Engineer: The target is a four-helix bundle protein from a Deltaproteobacteria bacterium, possibly one domain of it, and the binder is a nanobody.

Target sequence: MIKGFIAYDLALELHHKAEALELKHHVKDQLTRATLSVALNLAEGSGKPSHPEKRRFYAIAFGSIREVQAIFQLMRIQDKKLIDKADHVAACLYRLVYKPAA

Starting nanobody: QVQLVETGGGLVQAGGSLRLSCAASGNISNILAMGWFRQAPGKQRELVAAITRLEITKYADSVKGRFTISRDNTKGSVYLQMNSLKPEDTAVYYCAAQTEDDYDDEFVYWGRGTQVTVSS

Here is the predicted structure of the unmutated complex.
Amino acid sequence: MIKGFIAYDLALELHHKAEALELKHHVKDQLTRATLSVALNLAEGSGKPSHPEKRRFYAIAFGSIREVQAIFQLMRIQDKKLIDKADHVAACLYRLVYKPAA
Amino acid sequence: QVQLVETGGGLVQAGGSLRLSCAASGNISNILAMGWFRQAPGKQRELVAAITRLEITKYADSVKGRFTISRDNTKGSVYLQMNSLKPEDTAVYYCAAQTEDDYDDEFVYWGRGTQVTVSS
């Protein structure tokens, strides 16, 4: 019934934590664009009336969370809580894209 | 682990108000969302209202405009202000929580419930 309710909350928290990371400017810019894209596409999808319309935006967000995860791997981020938060967001998005409520 | 305790239920006349409180204890910093569900006799449990750690809210259509959920994250408390009560609101009201340990988007922790009865 409230699938995806916490996903936006987690995505916002992820974005704020990404903004606080000490990274080279171009990497941080790319990372924060990706984390912002996750949150904004979740918000836009949640406002759509039909599942096909929602799914379009949730799929974009899912691509963006995969980019976040890739950047974490490339930069060898070792903050386990941060990595786990991204993994949690990805799990929420996977269900929103591929396993919609009945 | 999180434990939830509801208070504030009771008997009230139609058109009246009640305020439910839920206190969480245990690992409250791990709570991502809290909410209220209700179950009337012979009916399925339904969401009434929920609120996230960042204060994003959701309400059942049947209670919008009449009920307000709020929270105090520092105390792990959530509140449900119920105004303009109707006999249809009669149910056992349960506090529930989602935590960071549960990736399945489910409310896992539940209180024992508090009875709300709205008389004509």
């Amino acid at each position: 019934m409230i699938k995806g309710f916490i996903a936006y909350d987690l995505a916002l928290e992820l974005h704020h934590k990404a903004e606080a990371l000490e990274l080279k400017h171009h990497v941080k810019d790319q990372l924060t664009r990706a984390t912002l894209s996750v949150a904004l596409n979740l918000a836009e999808g949640s406002g759509k009336p039909s599942h096909p319309e929602k799914r379009r935006f949730y799929a974009i967000a899912f691509g963006s969370i995969r980019e976040v995860q890739a950047i974490f791997q490339l930069m060898r981020i070792q903050d386990k809580k941060l990595i786990d938060k991204a993994d949690h967001v990805a799990a929420c998005l996977y269900r929103l894209v591929y396993k919609p409520a009945a | 682990q999180v434990q939830l305790v509801e208070t504030g239920g009771g008997l009230v006349q139609a058109g009246g108000s009640l305020r439910l409180s839920c206190a969480a204890s245990g690992n409250i910093s791990n709570i991502l969302a809290m909410g209220w569900f209700r179950q009337a006799p012979g009916k399925q449990r339904e969401l009434v209202a929920a609120i996230t750690r960042l204060e994003i809210t959701k309400y059942a259509d049947s209670v919008k405009g009449r009920f307000t959920i709020s929270r105090d994250n520092t105390k792990g408390s959530v509140y449900l202000q119920m105004n303009s009560l109707k006999p249809e609101d009669t149910a056992v009201y349960y506090c529930a929580a989602q935590t960071e340990d549960d990736y399945d988007d489910e409310f896992v922790y539940w209180g024992r419930g508090t009875q709300v009865t709205v008389s004509s």

How does it sit?

Analyst: Mainly against the target's first helix. Numbering each chain sequentially, the binder's CDR1 touches target Ile6 and Leu10, while CDR2 covers the stretch from Ile2 to Glu13, including Phe5, Tyr8 and Asp9. CDR3 also reaches a helix near the target's C-terminus, around Lys85, His88 and Arg95. All structures and binding effects here are computed and would need confirming by experiment.

Engineer: What happens with E100D and D105L together in CDR3?

Analyst: The pair is predicted to improve binding. Binder Glu100 has a salt bridge to target Lys85 but lies near the like-charged Glu13; the shorter Asp100 instead hydrogen-bonds through its backbone to His88. Leu105 trades the aspartate's links to target Gly4 and Arg95 for packing against Lys3, Ala7 and Cys92. Filling that largely nonpolar spot may help, though this candidate cannot separate the substitutions. It becomes the parent, the design the next substitution builds on.

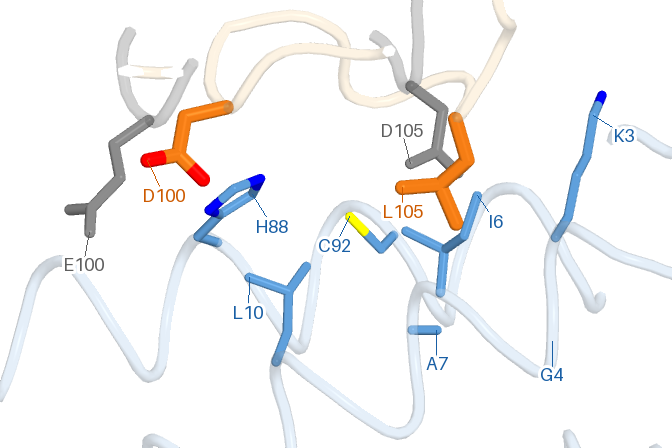
E100D and D105L, with old side chains gray, new ones orange and target residues blue, including Lys3, Ala7, His88 and Cys92. Dashes in these pictures mark polar contacts in a single prediction; some don't hold up in repeat predictions, and the text doesn't count them.

Engineer: And I56L, in CDR2?

Analyst: Predicted binding improves, and the substitution is carried forward. Leucine keeps isoleucine's contacts with target Phe5 and Tyr8 and adds Asp9. The two are equal in size, so branching farther from the backbone probably suits this surface better.

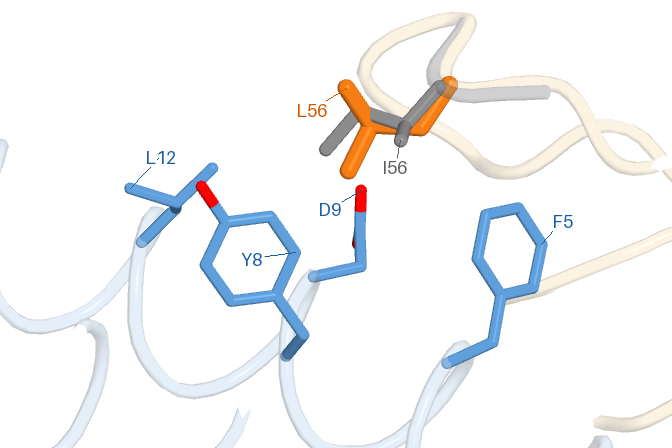
I56L beside target Phe5, Tyr8, Asp9 and Leu12.

Engineer: What about L56V with K58P?

Analyst: They are predicted to impair binding severely. In the parent, binder Leu56 meets target Phe5, Tyr8 and Asp9, and Lys58 lies against Met1 and Phe5. The candidate has no reliable docked structure. Valine's shorter reach or proline's backbone constraint could be responsible, and neither is kept.

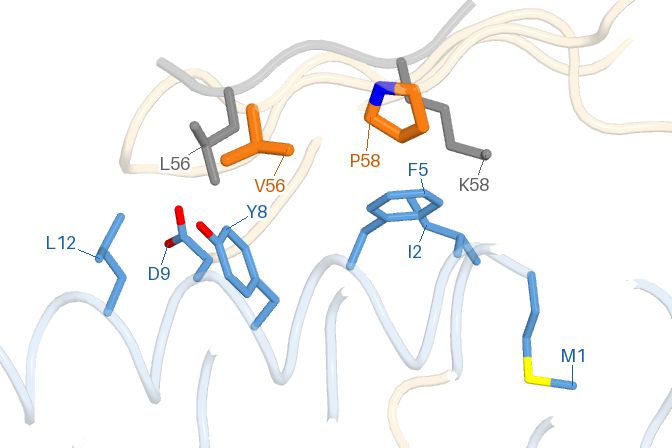
L56V and K58P near target Met1, Phe5, Tyr8 and Asp9.

Engineer: How does D100S fare?

Analyst: It is expected to impair binding greatly, and the complex can no longer be placed with confidence. Binder Asp100 bonds to target His88 through its backbone, which serine could also do, so that contact doesn't explain the loss. The negative charge may matter.

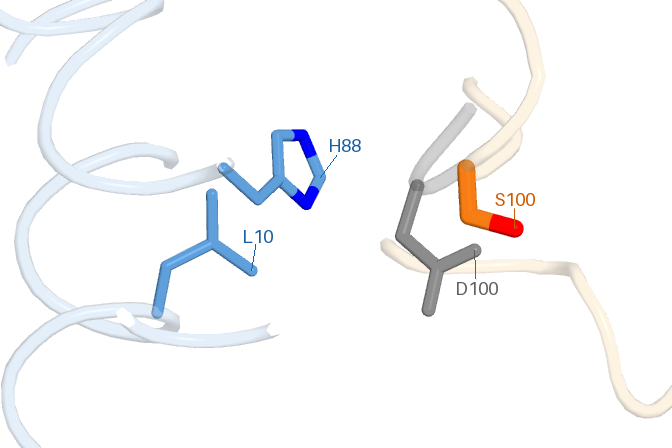
D100S laid onto the parent's pose, near target Leu10 and His88.

Engineer: Take K58I on its own.

Analyst: The prediction is a large impairment of binding, with no dependable pose. Binder Lys58 rests against target Met1 and Phe5, but nonpolar neighbours evidently don't make any hydrophobic residue suitable. Lysine's long, flexible chain may fit where a branched one cannot.

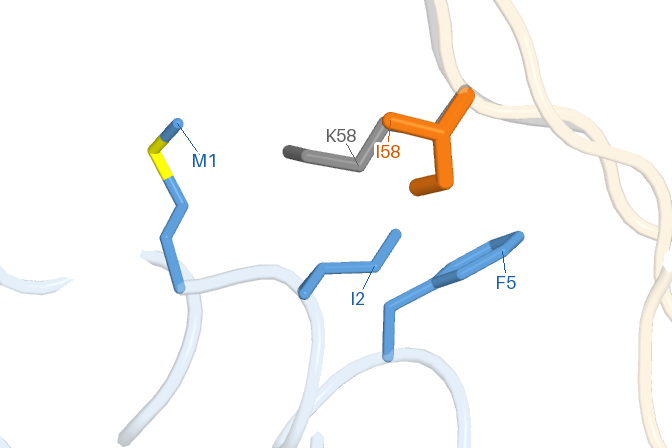
K58I overlaid on the parent's pose, with target Met1, Ile2 and Phe5.

Engineer: Suppose we combine T52K in CDR2 with D104N in CDR3.

Analyst: Together they are predicted to impair binding sharply, and no convincing arrangement emerges. Binder Thr52 touches target Phe5 and hydrogen-bonds to Asp9, while Asp104 has a backbone bond to Lys3 and a salt bridge to Arg95. Lysine may be too long for the first site, and asparagine lacks the charge for the second. Either could account for it.

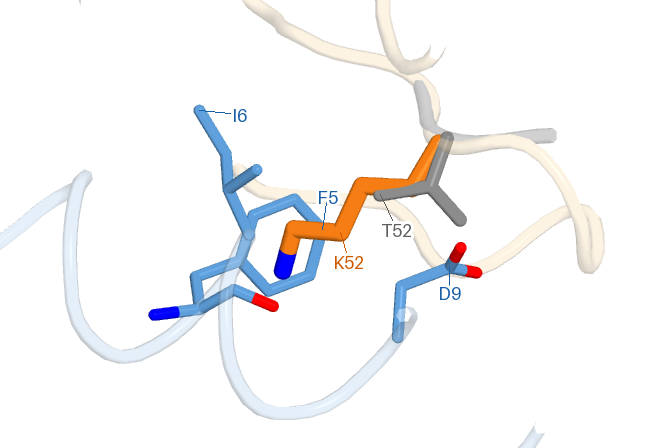
T52K placed on the parent's pose, beside target Phe5, Ile6 and Asp9.

Engineer: What does L105D do?

Analyst: This reversion is predicted to impair binding greatly. Aspartate recovers its bond to the target's Gly4 backbone and its salt bridge to Arg95, but gives up leucine's packing with Lys3, Ala7 and Cys92. Binder Leu56 also loses target Tyr8 and Asp9. Nonpolar filling appears to be worth more here than those polar links, so Leu105 stays.

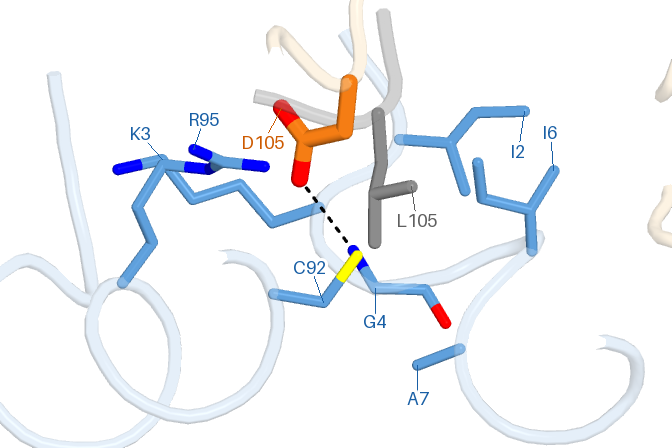
L105D among target Lys3, Gly4, Ala7, Cys92 and Arg95.

Engineer: And L54R in CDR2, paired with D104Y?

Analyst: Modelled binding is heavily impaired, leaving no trustworthy pose. Binder Leu54 normally lies along target Asp9, Leu12 and Glu13, with a backbone bond to Asp9. Arginine brings charge to that site, while tyrosine removes the acid that pairs with target Arg95. This candidate can't apportion the loss.

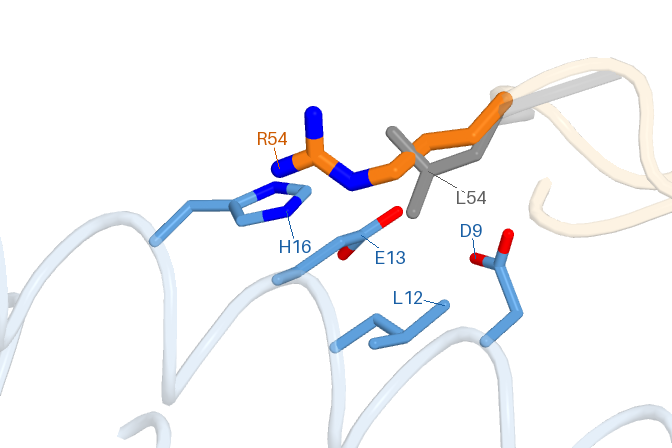
L54R superimposed on the parent's pose, near target Asp9, Leu12, Glu13 and His16.

Engineer: What about L54R alone?

Analyst: Even alone, it is predicted to impair binding severely. Arginine gains a salt bridge to target Asp9 and a hydrogen bond to His16, but loses the Leu12 contact and the backbone bond to Asp9. Binder Asp100 also loses its bond to target His88. The new polar links probably face competition from water and fail to replace leucine's fit.

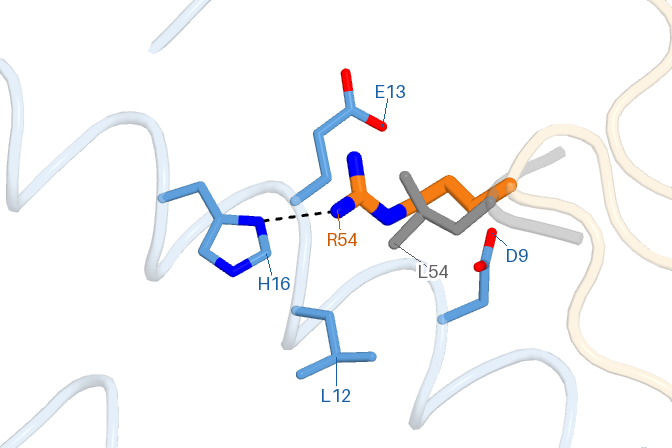
L54R with target Asp9, Leu12, Glu13 and His16.

Engineer: How do Y103Q and L105F work out in CDR3?

Analyst: A large impairment of binding is predicted, and the docking becomes uncertain. Binder Tyr103 spreads over target His88, Ala91 and Arg95, a surface glutamine might cover poorly. Phenylalanine may crowd the space that Leu105 fills beside target Lys3, Ala7 and Cys92. Their separate effects are unresolved.

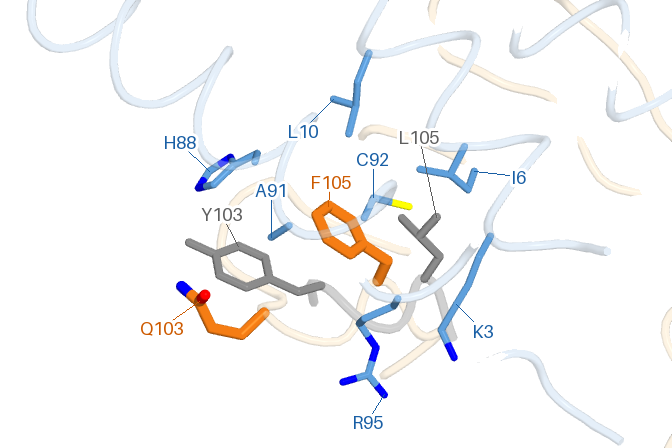
Y103Q and L105F near target Lys3, His88, Ala91, Cys92 and Arg95.

Engineer: Consider D100L with D101E.

Analyst: These are expected to impair binding markedly. Leu100 touches target His88 but lacks aspartate's backbone bond to it, and binder Asp104 loses its bond to target Lys3. Binder residue 101 makes no steady contact in either form. The result fits a need for an acid at 100, although D101E could affect the loop too.

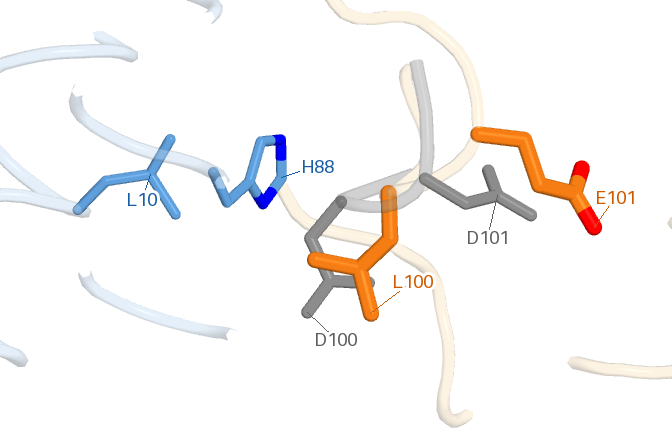
D100L and D101E, shown with target Leu10 and His88.

Engineer: What comes of L105I?

Analyst: It is predicted to impair binding greatly. Isoleucine keeps target Lys3 and Cys92 but misses Ala7. The surrounding contacts shift too: binder Tyr103 gains hydrogen bonds but stops packing against target Arg95, and Asp104 loses its bond to Lys3. The site seems to want leucine's shape as well as its hydrophobicity.

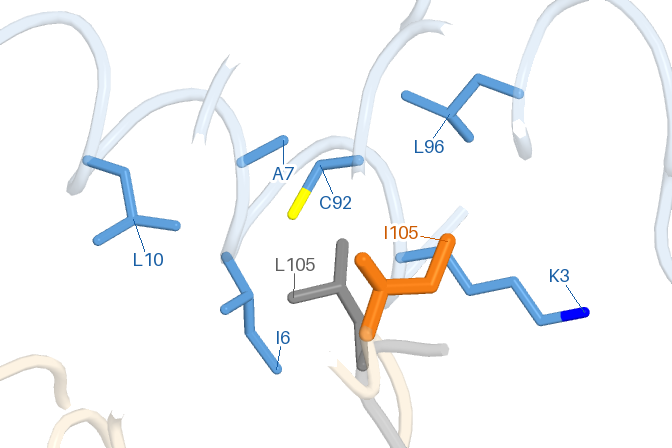
L105I among target Lys3, Ile6, Ala7 and Cys92.

Engineer: And T57Q in CDR2?

Analyst: Predicted binding is essentially unchanged. Both side chains only graze target Phe5, which probably explains the tolerance. Binder Lys58 picks up target Ile2 without evident benefit, and the parent keeps Thr57.

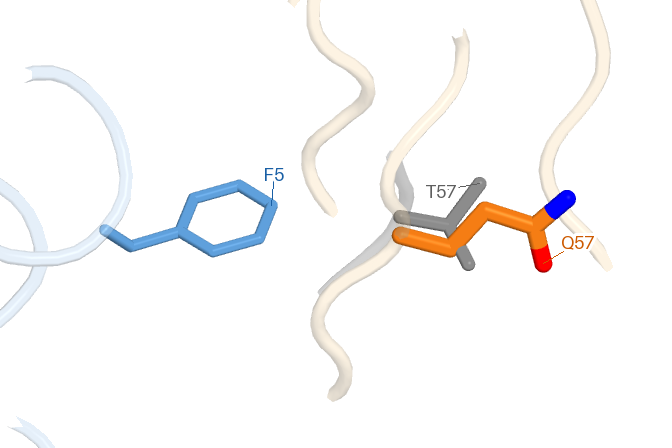
T57Q next to target Phe5.

Engineer: How about Q98T in CDR3?

Analyst: That is predicted to improve binding. Glutamine hardly reaches target Ile6, whereas threonine settles against it, and binder Leu105 now contacts Ile6 as well. A compact side chain with a methyl group plausibly suits this nonpolar patch better than a long amide. This candidate is the new parent.

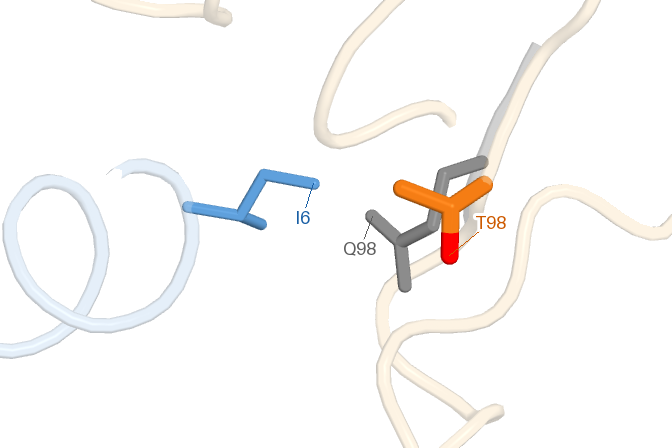
Q98T next to target Ile6.

Engineer: What follows from L56Y?

Analyst: Binding is predicted to be impaired. Tyrosine retains target Phe5 and Tyr8 but exchanges Asp9 for Leu12. Isoleucine also lacks the Asp9 contact, so leucine's advantage may lie in fitting that part of the helix. Leu56 remains.

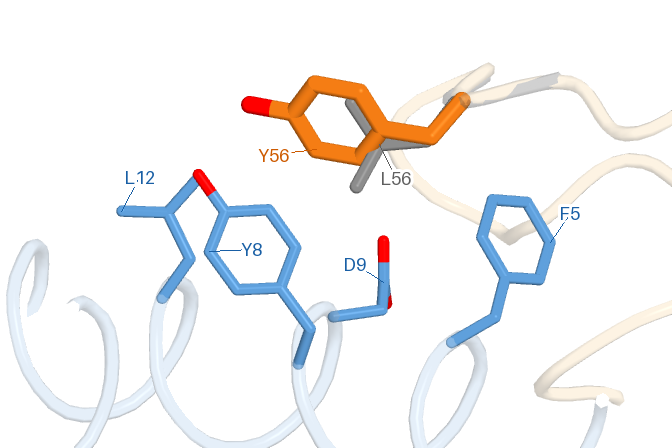
L56Y beside target Phe5, Tyr8, Asp9 and Leu12.

Engineer: And R53I, also in CDR2?

Analyst: The model predicts severely impaired binding and finds no credible pose. Binder Arg53 forms a salt bridge with target Glu13, which isoleucine cannot make. That attraction seems to outweigh any repulsion from the target's nearby Lys85.

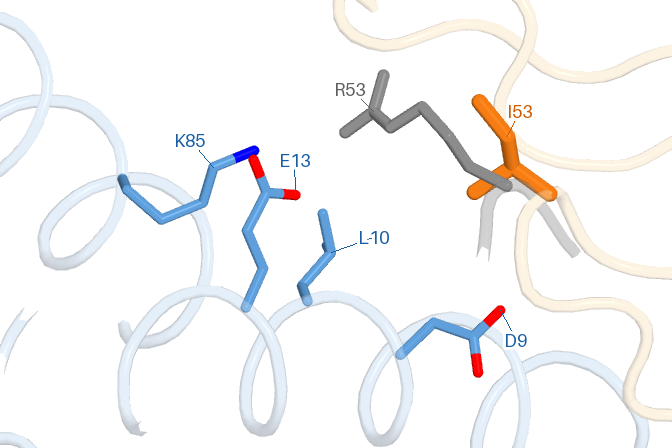
R53I laid onto the parent's pose, near target Asp9, Glu13 and Lys85.

Engineer: What is the effect of A50P, at the start of CDR2?

Analyst: It leaves predicted binding about level. Alanine just brushes target Ile2 and Phe5, while proline sits against both, and binder Asp100 closes in on target His88. The added contacts don't explain the flat result, and Ala50 is retained.

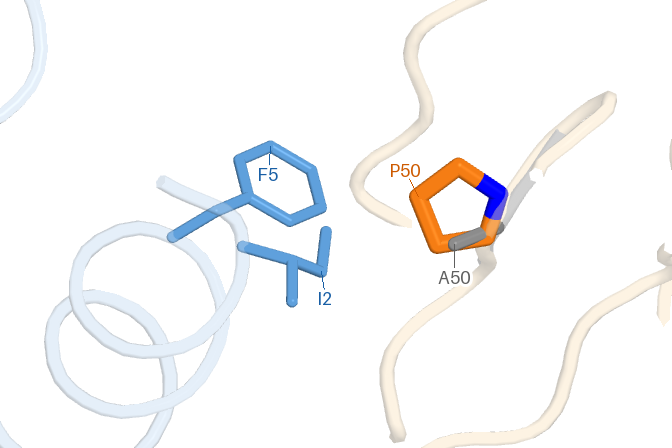
A50P near target Ile2 and Phe5.

Engineer: How does D100E compare?

Analyst: No appreciable change in binding is predicted, so Asp100 stays. In this parent it only skims target Leu10 and His88, while glutamate lies against His88 and bonds to it through the backbone. Either acid appears acceptable, which suggests that D105L supplies most of the first candidate's predicted gain.

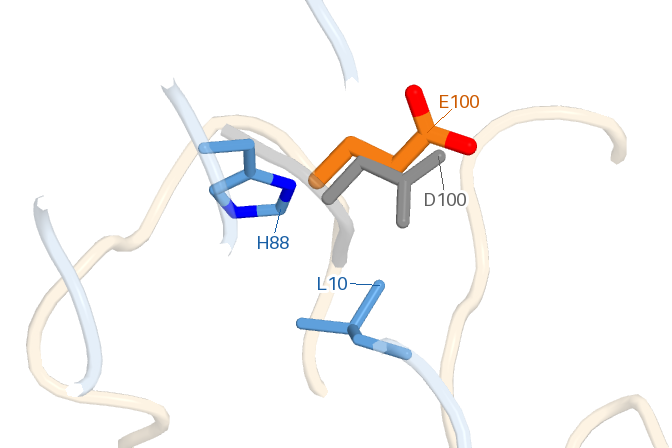
D100E with target Leu10 and His88.

Engineer: And K58I on the current parent?

Analyst: Again it is predicted to impair binding greatly, with no reliable placement. Binder Lys58 now contacts only target Phe5, which hardly explains so large an effect. Its flexibility or its charge may be needed, and it stays.

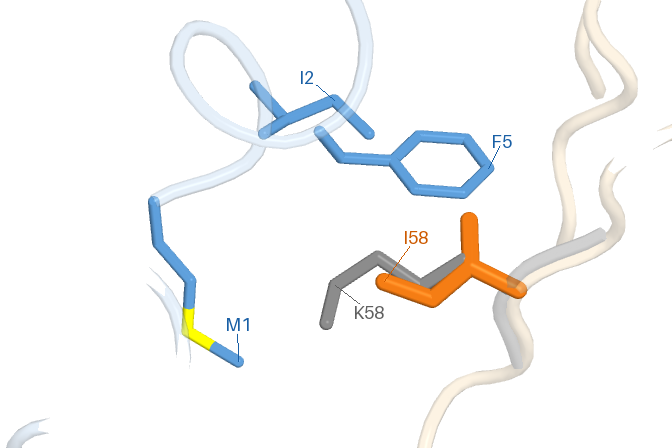
K58I overlaid on the parent's pose, beside target Met1, Ile2 and Phe5.

Engineer: Which design comes out best overall?

Analyst: The one carrying I56L, Q98T, E100D and D105L. It is predicted to bind far better than the starting nanobody, with moderate confidence in the modelled interface.

Final sequence: QVQLVETGGGLVQAGGSLRLSCAASGNISNILAMGWFRQAPGKQRELVAAITRLELTKYADSVKGRFTISRDNTKGSVYLQMNSLKPEDTAVYYCAATTDDDYDLEFVYWGRGTQVTVSS

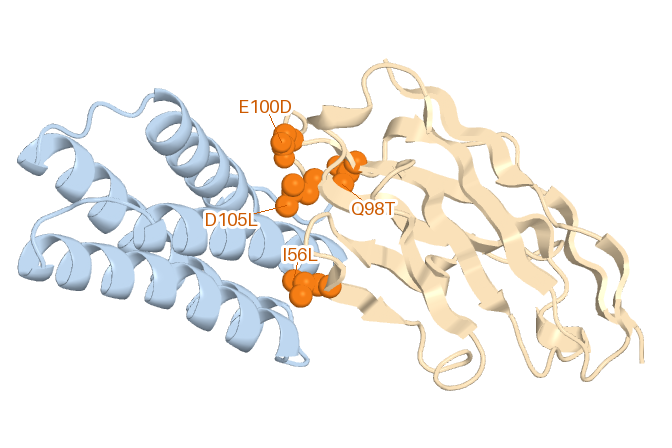
The whole final complex, with the target pale blue, the binder pale orange and side chains that differ from the start as orange spheres.

Engineer: So what does this target want from a binder?

Analyst: The predictions favor closely fitting aliphatic side chains along the first helix. In the binder, that means Leu54 at target Leu12, Leu56 across Phe5, Tyr8 and Asp9, a compact Thr98 against Ile6, and Leu105 among Lys3, Ile6, Ala7 and Cys92. They also favor keeping Arg53 opposite target Glu13, the flexible Lys58 beside Phe5, and an acid at binder position 100.

Binder Thr52 at target Asp9, Tyr103 over His88 and Ala91, and Asp104 paired with Arg95 and Lys99 look worth preserving, though they are only changed in paired substitutions. Binder positions 50 and 57 tolerate the replacements tried.

The predictions argue against trading the leucines at 54 or 105 for salt bridges, putting isoleucine at 53, 58 or 105, enlarging 56 to tyrosine, or removing the charge at 100. On this surface, they favor the right side-chain shape over simply adding contacts.